Client: How does this nanobody sit on its target, an acyl carrier protein from an unclassified Pseudomonas?

Target: MADIRDIVVKAIVDAAVPNAGSLRDDVSLTDQGVDSLGVFTVVMNIQDACEIEIPDGDLDRLKTINDFVEYLTGRLA

Starting nanobody: QVQLQESGGGLVQPGGSLRLSCAASGSSISGRLLGWYRQPPGKQREWVATIFGSSTINYADSVKGRFAISRDNAKNTVYLQMNDLKPEDTAVYYCNAGRRGTVSWGQGTQVTVSS

Here is the predicted structure of the unmutated complex.
Amino acid sequence: MADIRDIVVKAIVDAAVPNAGSLRDDVSLTDQGVDSLGVFTVVMNIQDACEIEIPDGDLDRLKTINDFVEYLTGRLA
Amino acid sequence: QVQLQESGGGLVQPGGSLRLSCAASGSSISGRLLGWYRQPPGKQREWVATIFGSSTINYADSVKGRFAISRDNAKNTVYLQMNDLKPEDTAVYYCNAGRRGTVSWGQGTQVTVSS
Repeated sequence: MADIRDIVVKAIVDAAVPNAGSLRDDVSLTDQGVDSLGVFTVVMNIQDACEIEIPDGDLDRLKTINDFVEYLTGRLA
Repeated sequence: QVQLQESGGGLVQPGGSLRLSCAASGSSISGRLLGWYRQPPGKQREWVATIFGSSTINYADSVKGRFAISRDNAKNTVYLQMNDLKPEDTAVYYCNAGRRGTVSWGQGTQVTVSS
């Protein structure tokens, strides 16, 4: 089975965001320098990898790598 | 297959304000990366602002503090509030809406800031 964190990290690396390999799991992507295009691209990569759609309402709560992992764990269970 | 139409452009004096609207049809703007761009006379199109979700927003340095992007999913519309306008803001303003694999552009609306 795919590790959920590995999916999220791969989505971030594939988005070519600054410092992708050194992002902290407990700090928001935007506080670590990821802009709206970067966040959009990460979300698109996650949706493709997991074959899901994340509504705007859910996106507002997804700030950190940990947030994405927790959310996807629930969606993919 | 989202179709976009800008409106609200016009002639305004320096220091004035305009609110641009970008009405979408054919598909929802929800879940899309939404943006405003502008093309000054004789120059390449340049980025102005983007919004993803309801709260992830970025602005070009030249407009930060003066312009505000917003969205109203219920009206399927994106807005650009432009305050403290300057002659260098003169341009054709375009909105766009992106989903993976596709980007849709509006036709543009002219903004002219002149005495």

Consultant: All structures and binding effects here are computed predictions, with no experimental measurements behind them. Numbering is sequential along each chain, not an antibody scheme.

The binder's Leu33 and Phe52 cover a largely hydrophobic helical patch, including target Leu37, Val39, Phe40, Val43 and Leu59. Around it, CDR1 and the framework engage target Asp56, CDR2 hydrogen-bonds to target Ser36 and Asp60, and CDR3's Arg100 forms a salt bridge with target Asp48.

Client: What happens with p.Ser54His in CDR2 and p.Gly98Lys in CDR3?

Consultant: The design ranks better and becomes the incumbent, the base for further edits. His54 keeps serine's hydrogen bonds to target Asp60 and also rests against it. Lys98 lies against target Phe40, which glycine only grazes. Either added contact could explain the gain.

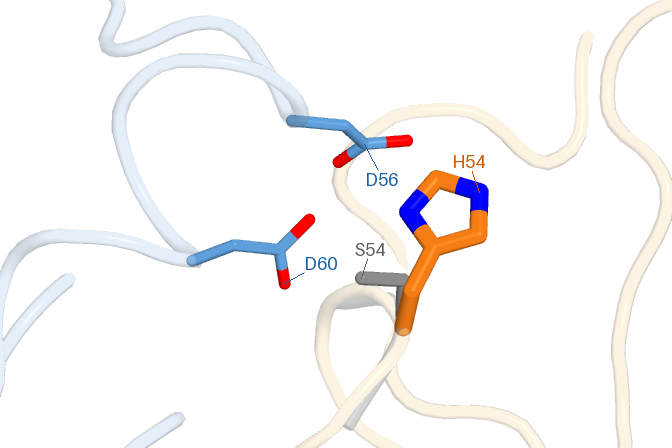
The p.Ser54His edit beside target Asp56 and Asp60, with the old side chain gray, the new one orange and target residues blue. Throughout, dashed lines are the polar contacts of just the one model drawn; a bond that most other predictions lack is treated as absent in the text.

Client: And p.Thr56Phe in CDR2?

Consultant: The modelled interaction gets much stronger, so this edit is carried forward. Threonine touches target Ser36 and Val39, while phenylalanine also reaches Thr30 and Leu59. The broad ring probably buries nonpolar surface that threonine leaves open.

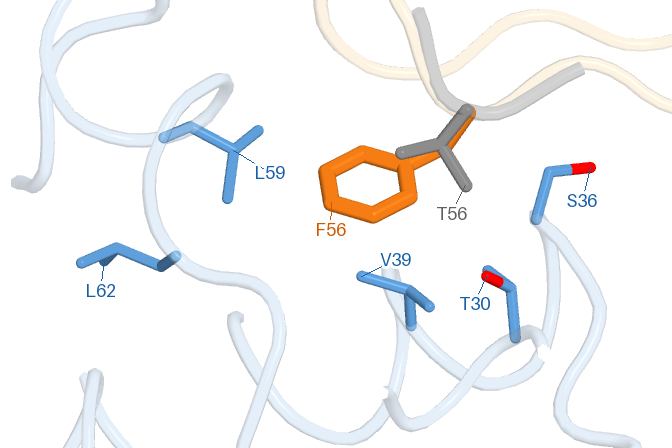
The p.Thr56Phe edit with target Thr30, Ser36, Val39, Leu59 and Leu62.

Client: What about p.Phe52Gln in the same loop?

Consultant: It ranks about level, and the incumbent stays. Glutamine keeps target Phe40 and Leu59, trading Val39 and Val43 for Ser36, while binder Ser30 loses its hydrogen bond to target Asp56. The contacts don't explain why this costs so little.

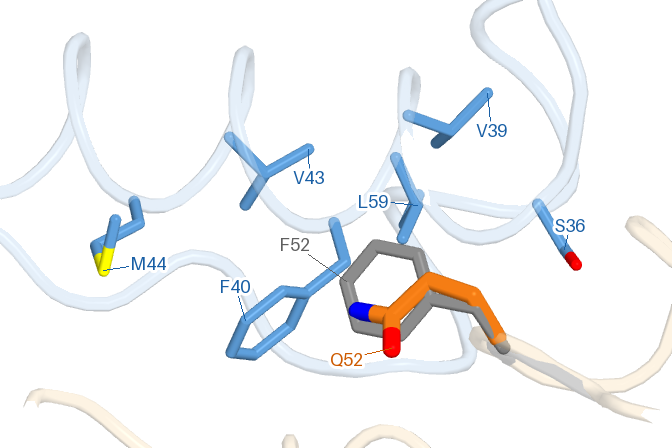
The p.Phe52Gln edit with target Ser36, Val39, Phe40, Val43, Met44 and Leu59.

Client: How does p.Phe56Leu fare with p.Arg100Ser in CDR3?

Consultant: The pair comes out far behind in the prediction. Of the ring's target partners, leucine retains only Val39. Ser100 touches target Met44 but reduces the Asp48 salt bridge to a hydrogen bond. Binder Ser55 also loses its backbone bond to target Asp60. Either edit could be responsible.

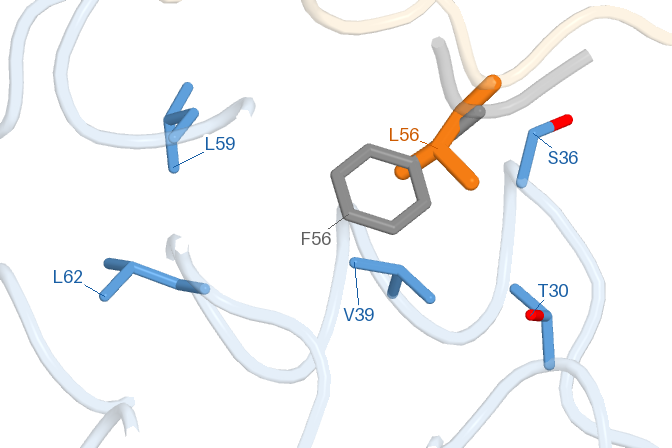
The p.Phe56Leu edit with target Thr30, Ser36, Val39, Leu59 and Leu62.

Client: What does p.Thr50Gly do in CDR2?

Consultant: It is predicted to destabilize the complex. Threonine hydrogen-bonds to target Ser36, whereas glycine hardly reaches it. The missing hydroxyl is a likely cause.

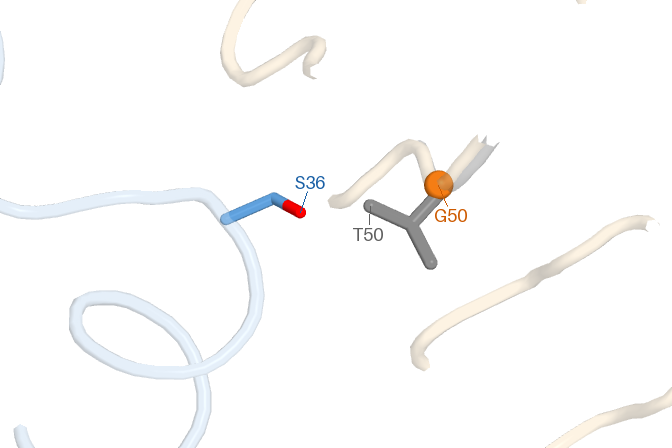
The p.Thr50Gly edit beside target Ser36.

Client: And p.Leu33Gly in CDR1?

Consultant: That ranks far worse. Leucine nestles against target Ser36, Leu37 and Phe40, and with glycine the prediction finds no reliable binding arrangement. This suggests that the side chain is a hydrophobic anchor.

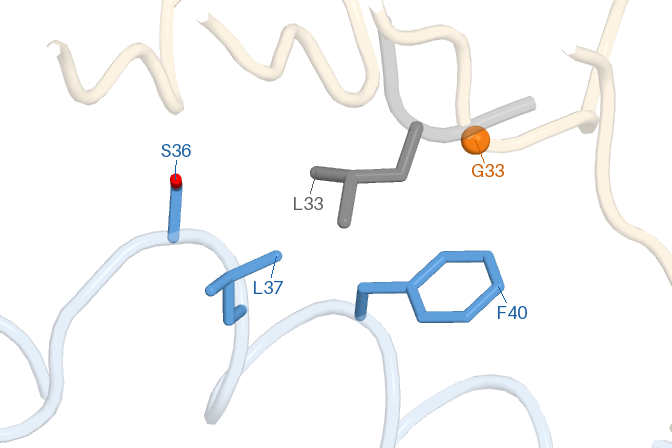
The p.Leu33Gly edit with target Ser36, Leu37 and Phe40.

Client: What comes of p.Ser30Glu, also in CDR1?

Consultant: It comes out ahead in the prediction and joins the incumbent. Serine hydrogen-bonds to target Asp56; glutamate bonds to that residue's backbone and lies against it. Those contacts apparently outweigh having like charges close together.

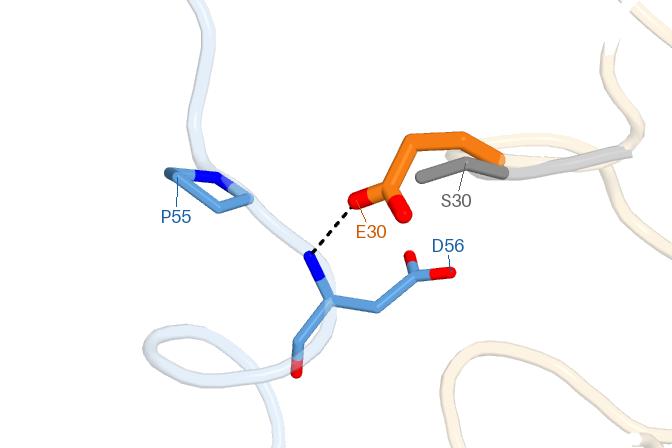
The p.Ser30Glu edit beside target Pro55 and Asp56.

Client: Does p.Gly101Ser in CDR3 change anything?

Consultant: The ranking is essentially unchanged, so glycine stays. Neither residue makes lasting contact with the target. A salt bridge appears between binder Arg99 and target Glu53, without evident benefit.

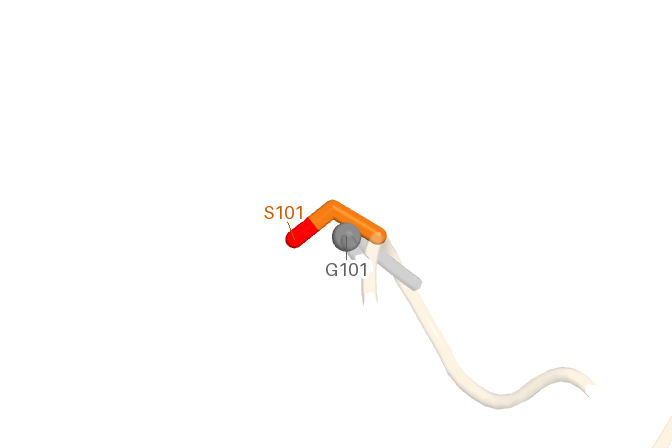
The p.Gly101Ser edit, with no target residue near enough to draw.

Client: How about p.Glu30Asp and p.Leu33Arg with p.Arg99Thr in CDR3?

Consultant: The modelled interaction gets much weaker. Asp30 keeps glutamate's contacts and adds target Pro55, and position 99 only brushes target Phe40 either way. Arg33 retains Phe40 but loses target Ser36 and Leu37. A charge on that hydrophobic patch is the likeliest problem, though the edits aren't separated.

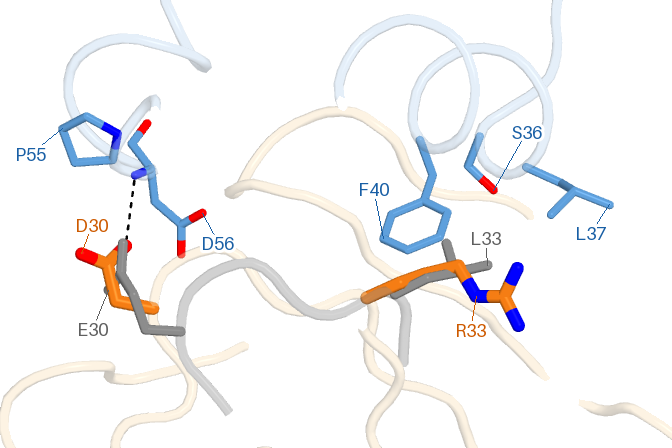
The p.Glu30Asp and p.Leu33Arg edits with target Ser36, Leu37, Phe40, Pro55 and Asp56.

Client: And p.Gly31Tyr in CDR1?

Consultant: It comes out about even in the prediction and isn't kept. Tyrosine preserves the backbone bond to target Asp56 and spreads over Glu53, Ile54 and Pro55. Binder Glu30 also gains target Pro55, and binder Arg99 pairs with Glu53. More contact doesn't automatically improve a design.

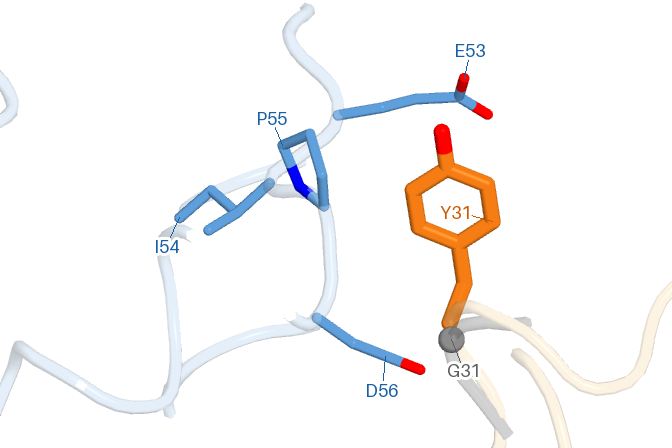
The p.Gly31Tyr edit with target Glu53, Ile54, Pro55 and Asp56.

Client: What is the effect of p.Glu30Val?

Consultant: The design ranks worse. Valine still touches target Asp56 and removes the charge repulsion, but its side chain cannot hydrogen-bond to the backbone there. That bond seems worth more than the relief.

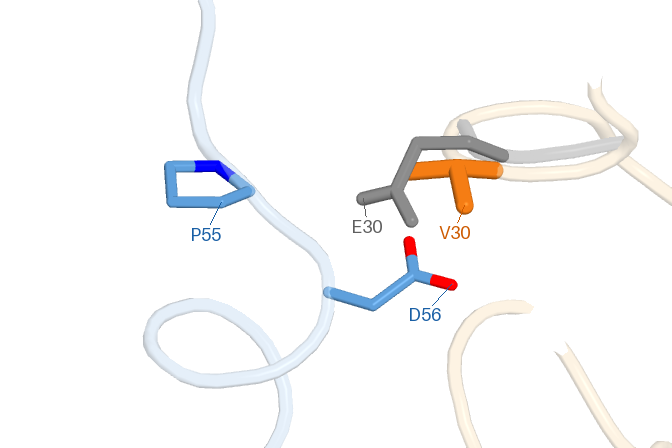
The p.Glu30Val edit beside target Pro55 and Asp56.

Client: What if p.Phe56Thr and p.Lys98Gly restore those starting residues?

Consultant: Together they are predicted to destabilize the complex. Threonine gives up target Thr30 and Leu59, and glycine nearly loses Phe40. This fits the ring's earlier benefit, but leaves lysine's own contribution unresolved.

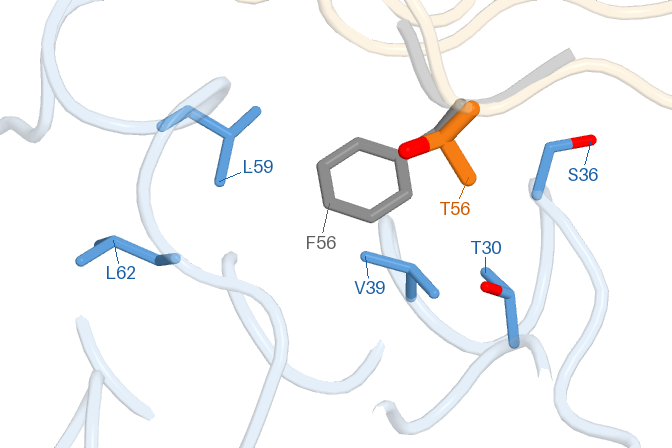
The p.Phe56Thr edit with target Thr30, Ser36, Val39, Leu59 and Leu62.

Client: How do p.His54Tyr, p.Phe56Tyr and p.Asn58Asp do together in CDR2?

Consultant: The modelled interaction gets stronger, and all three enter the incumbent. Tyr54 loses histidine's side-chain bond to target Asp60 but keeps the backbone bond and touches both Asp56 and Asp60. Tyr56 retains phenylalanine's contacts and adds a hydrogen bond to the backbone of target Leu62. Asp58, like asparagine, touches target Asp35 and bonds to Ser36. Tyr56's hydroxyl plausibly helps, but no edit can be credited alone.

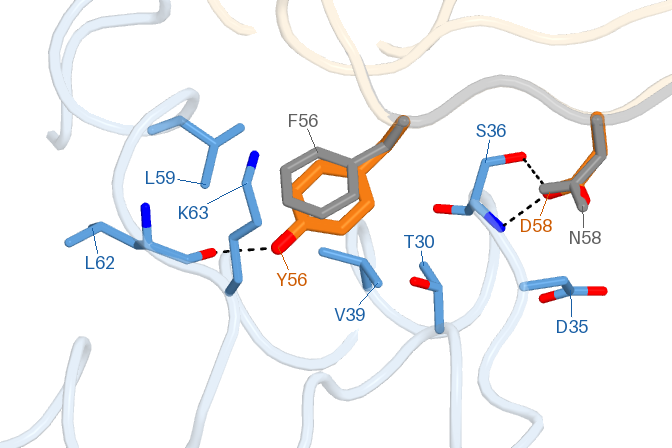
The p.Phe56Tyr and p.Asn58Asp edits with target Thr30, Asp35, Ser36, Val39, Leu59, Leu62 and Lys63.

Client: What about p.Leu33Gln?

Consultant: It falls far behind in the prediction. Both residues touch target Leu37 and Phe40, and binder Arg100 even gains contact with target Asp48, so contacts alone don't explain it. Burying a polar amide against hydrophobic side chains probably costs favorable interactions with water.

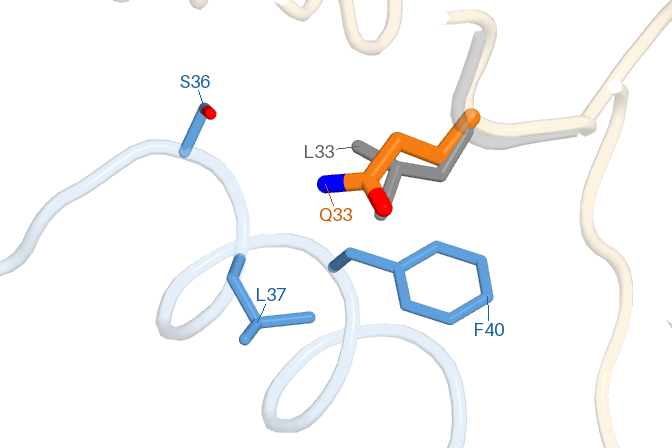
The p.Leu33Gln edit with target Ser36, Leu37 and Phe40.

Client: And p.Leu33Met, p.Tyr54Arg and p.Arg100Met combined?

Consultant: That design ranks worse. Met33 keeps leucine's contacts and adds target Ser36, while Arg54 leaves target Asp56 but forms a salt bridge with Asp60. Met100 only skims target Met44, losing arginine's hydrogen bonds to Met44 and Asn45 and its Asp48 salt bridge. Binder Ser55 loses its backbone bond to target Asp60, and binder Asp58 its contact with Asp35. Losing Arg100's polar network is a plausible cause, though it isn't isolated.

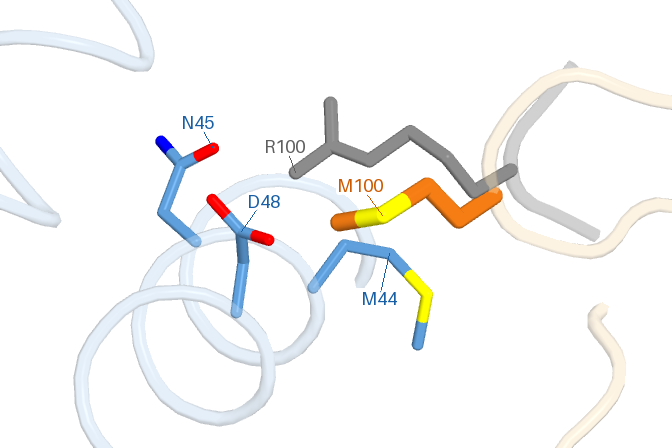
The p.Arg100Met edit with target Met44, Asn45 and Asp48.

Client: How does p.Tyr56Arg turn out?

Consultant: It is predicted to destabilize the complex greatly. Arginine hydrogen-bonds to the backbones of target Leu59 and Leu62, but of the ring's packing partners it keeps only Val39. Binder Asp58 now sits near the like-charged target Asp35, and binder Arg100 loses its bond to target Met44. Hydrogen bonds apparently cannot replace the ring's coverage.

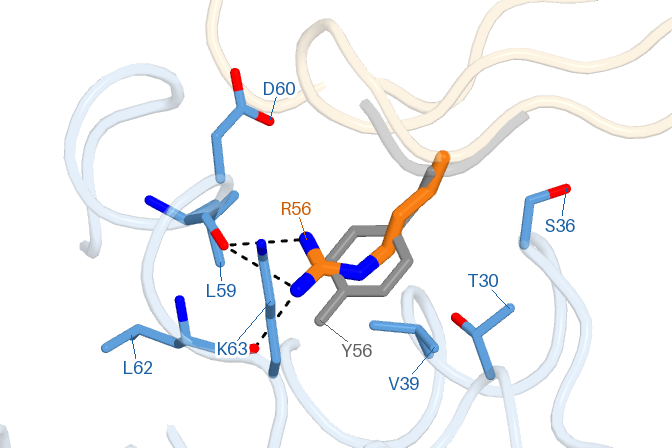
The p.Tyr56Arg edit with target Thr30, Ser36, Val39, Leu59, Asp60, Leu62 and Lys63.

Client: And p.Gly31Phe with p.Tyr54Pro?

Consultant: The modelled interaction becomes far weaker. Phe31 touches target Pro55 but loses the backbone bond to Asp56. Pro54 still touches target Asp56 and Asp60, but the backbone bonds from binder positions 54 and 55 to Asp60 vanish, and binder Arg100 leaves target Met44. Proline lacks an amide hydrogen and may distort the loop. Tyrosine's tolerance at 31 points toward proline as the cause, without proving it.

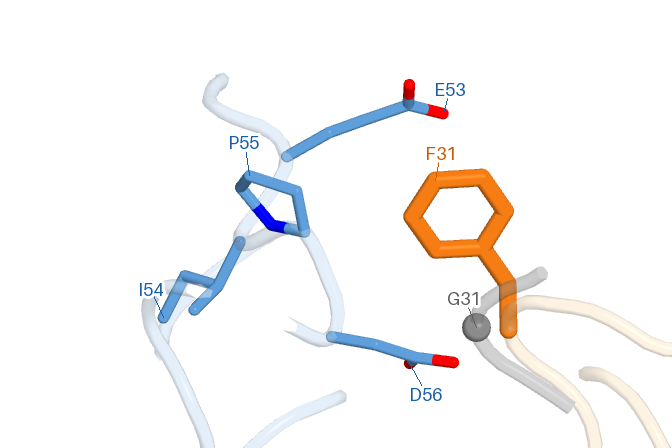
The p.Gly31Phe edit with target Glu53, Ile54, Pro55 and Asp56.

Client: Which design is best overall?

Consultant: The incumbent carrying p.Ser30Glu, p.Ser54Tyr, p.Thr56Tyr, p.Asn58Asp and p.Gly98Lys. It ranks far better than the start, with a confidently predicted interface.

Final nanobody: QVQLQESGGGLVQPGGSLRLSCAASGSSIEGRLLGWYRQPPGKQREWVATIFGYSYIDYADSVKGRFAISRDNAKNTVYLQMNDLKPEDTAVYYCNAKRRGTVSWGQGTQVTVSS

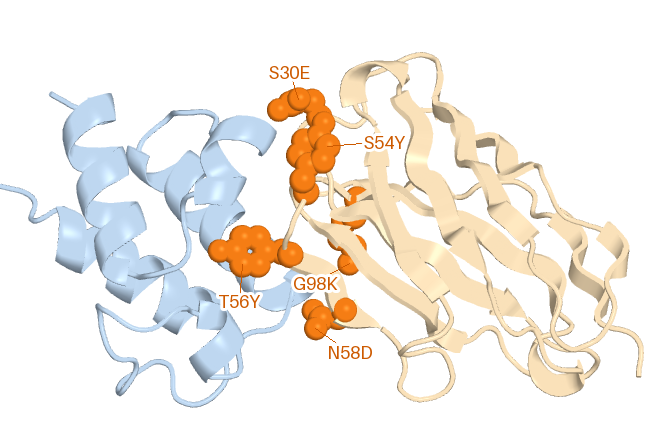
The whole final complex, with the target pale blue, the binder pale orange and side chains differing from the start as orange spheres.

Client: So what does this target want from a binder?

Consultant: The predictions most clearly favor leucine at binder position 33, against target Leu37 and Phe40, and an aromatic ring at 56, spanning target Thr30, Ser36, Val39 and Leu59. Around these, they favor hydrogen bonding: Glu30 to the target's Asp56 backbone, Thr50 to target Ser36, and the backbone at 54 and 55 to target Asp60. Arg100 facing target Asp48 looks worth keeping, though it only changes alongside other edits. Tyr54, Asp58 and Lys98 belong to favored combinations, with individual value uncertain.

Gln52, Tyr31 and Ser101 are each tolerated without gain. The predictions argue against glycine or polar side chains at 33, nonaromatic replacements at 56, valine at 30, glycine at 50 and, tentatively, proline at 54.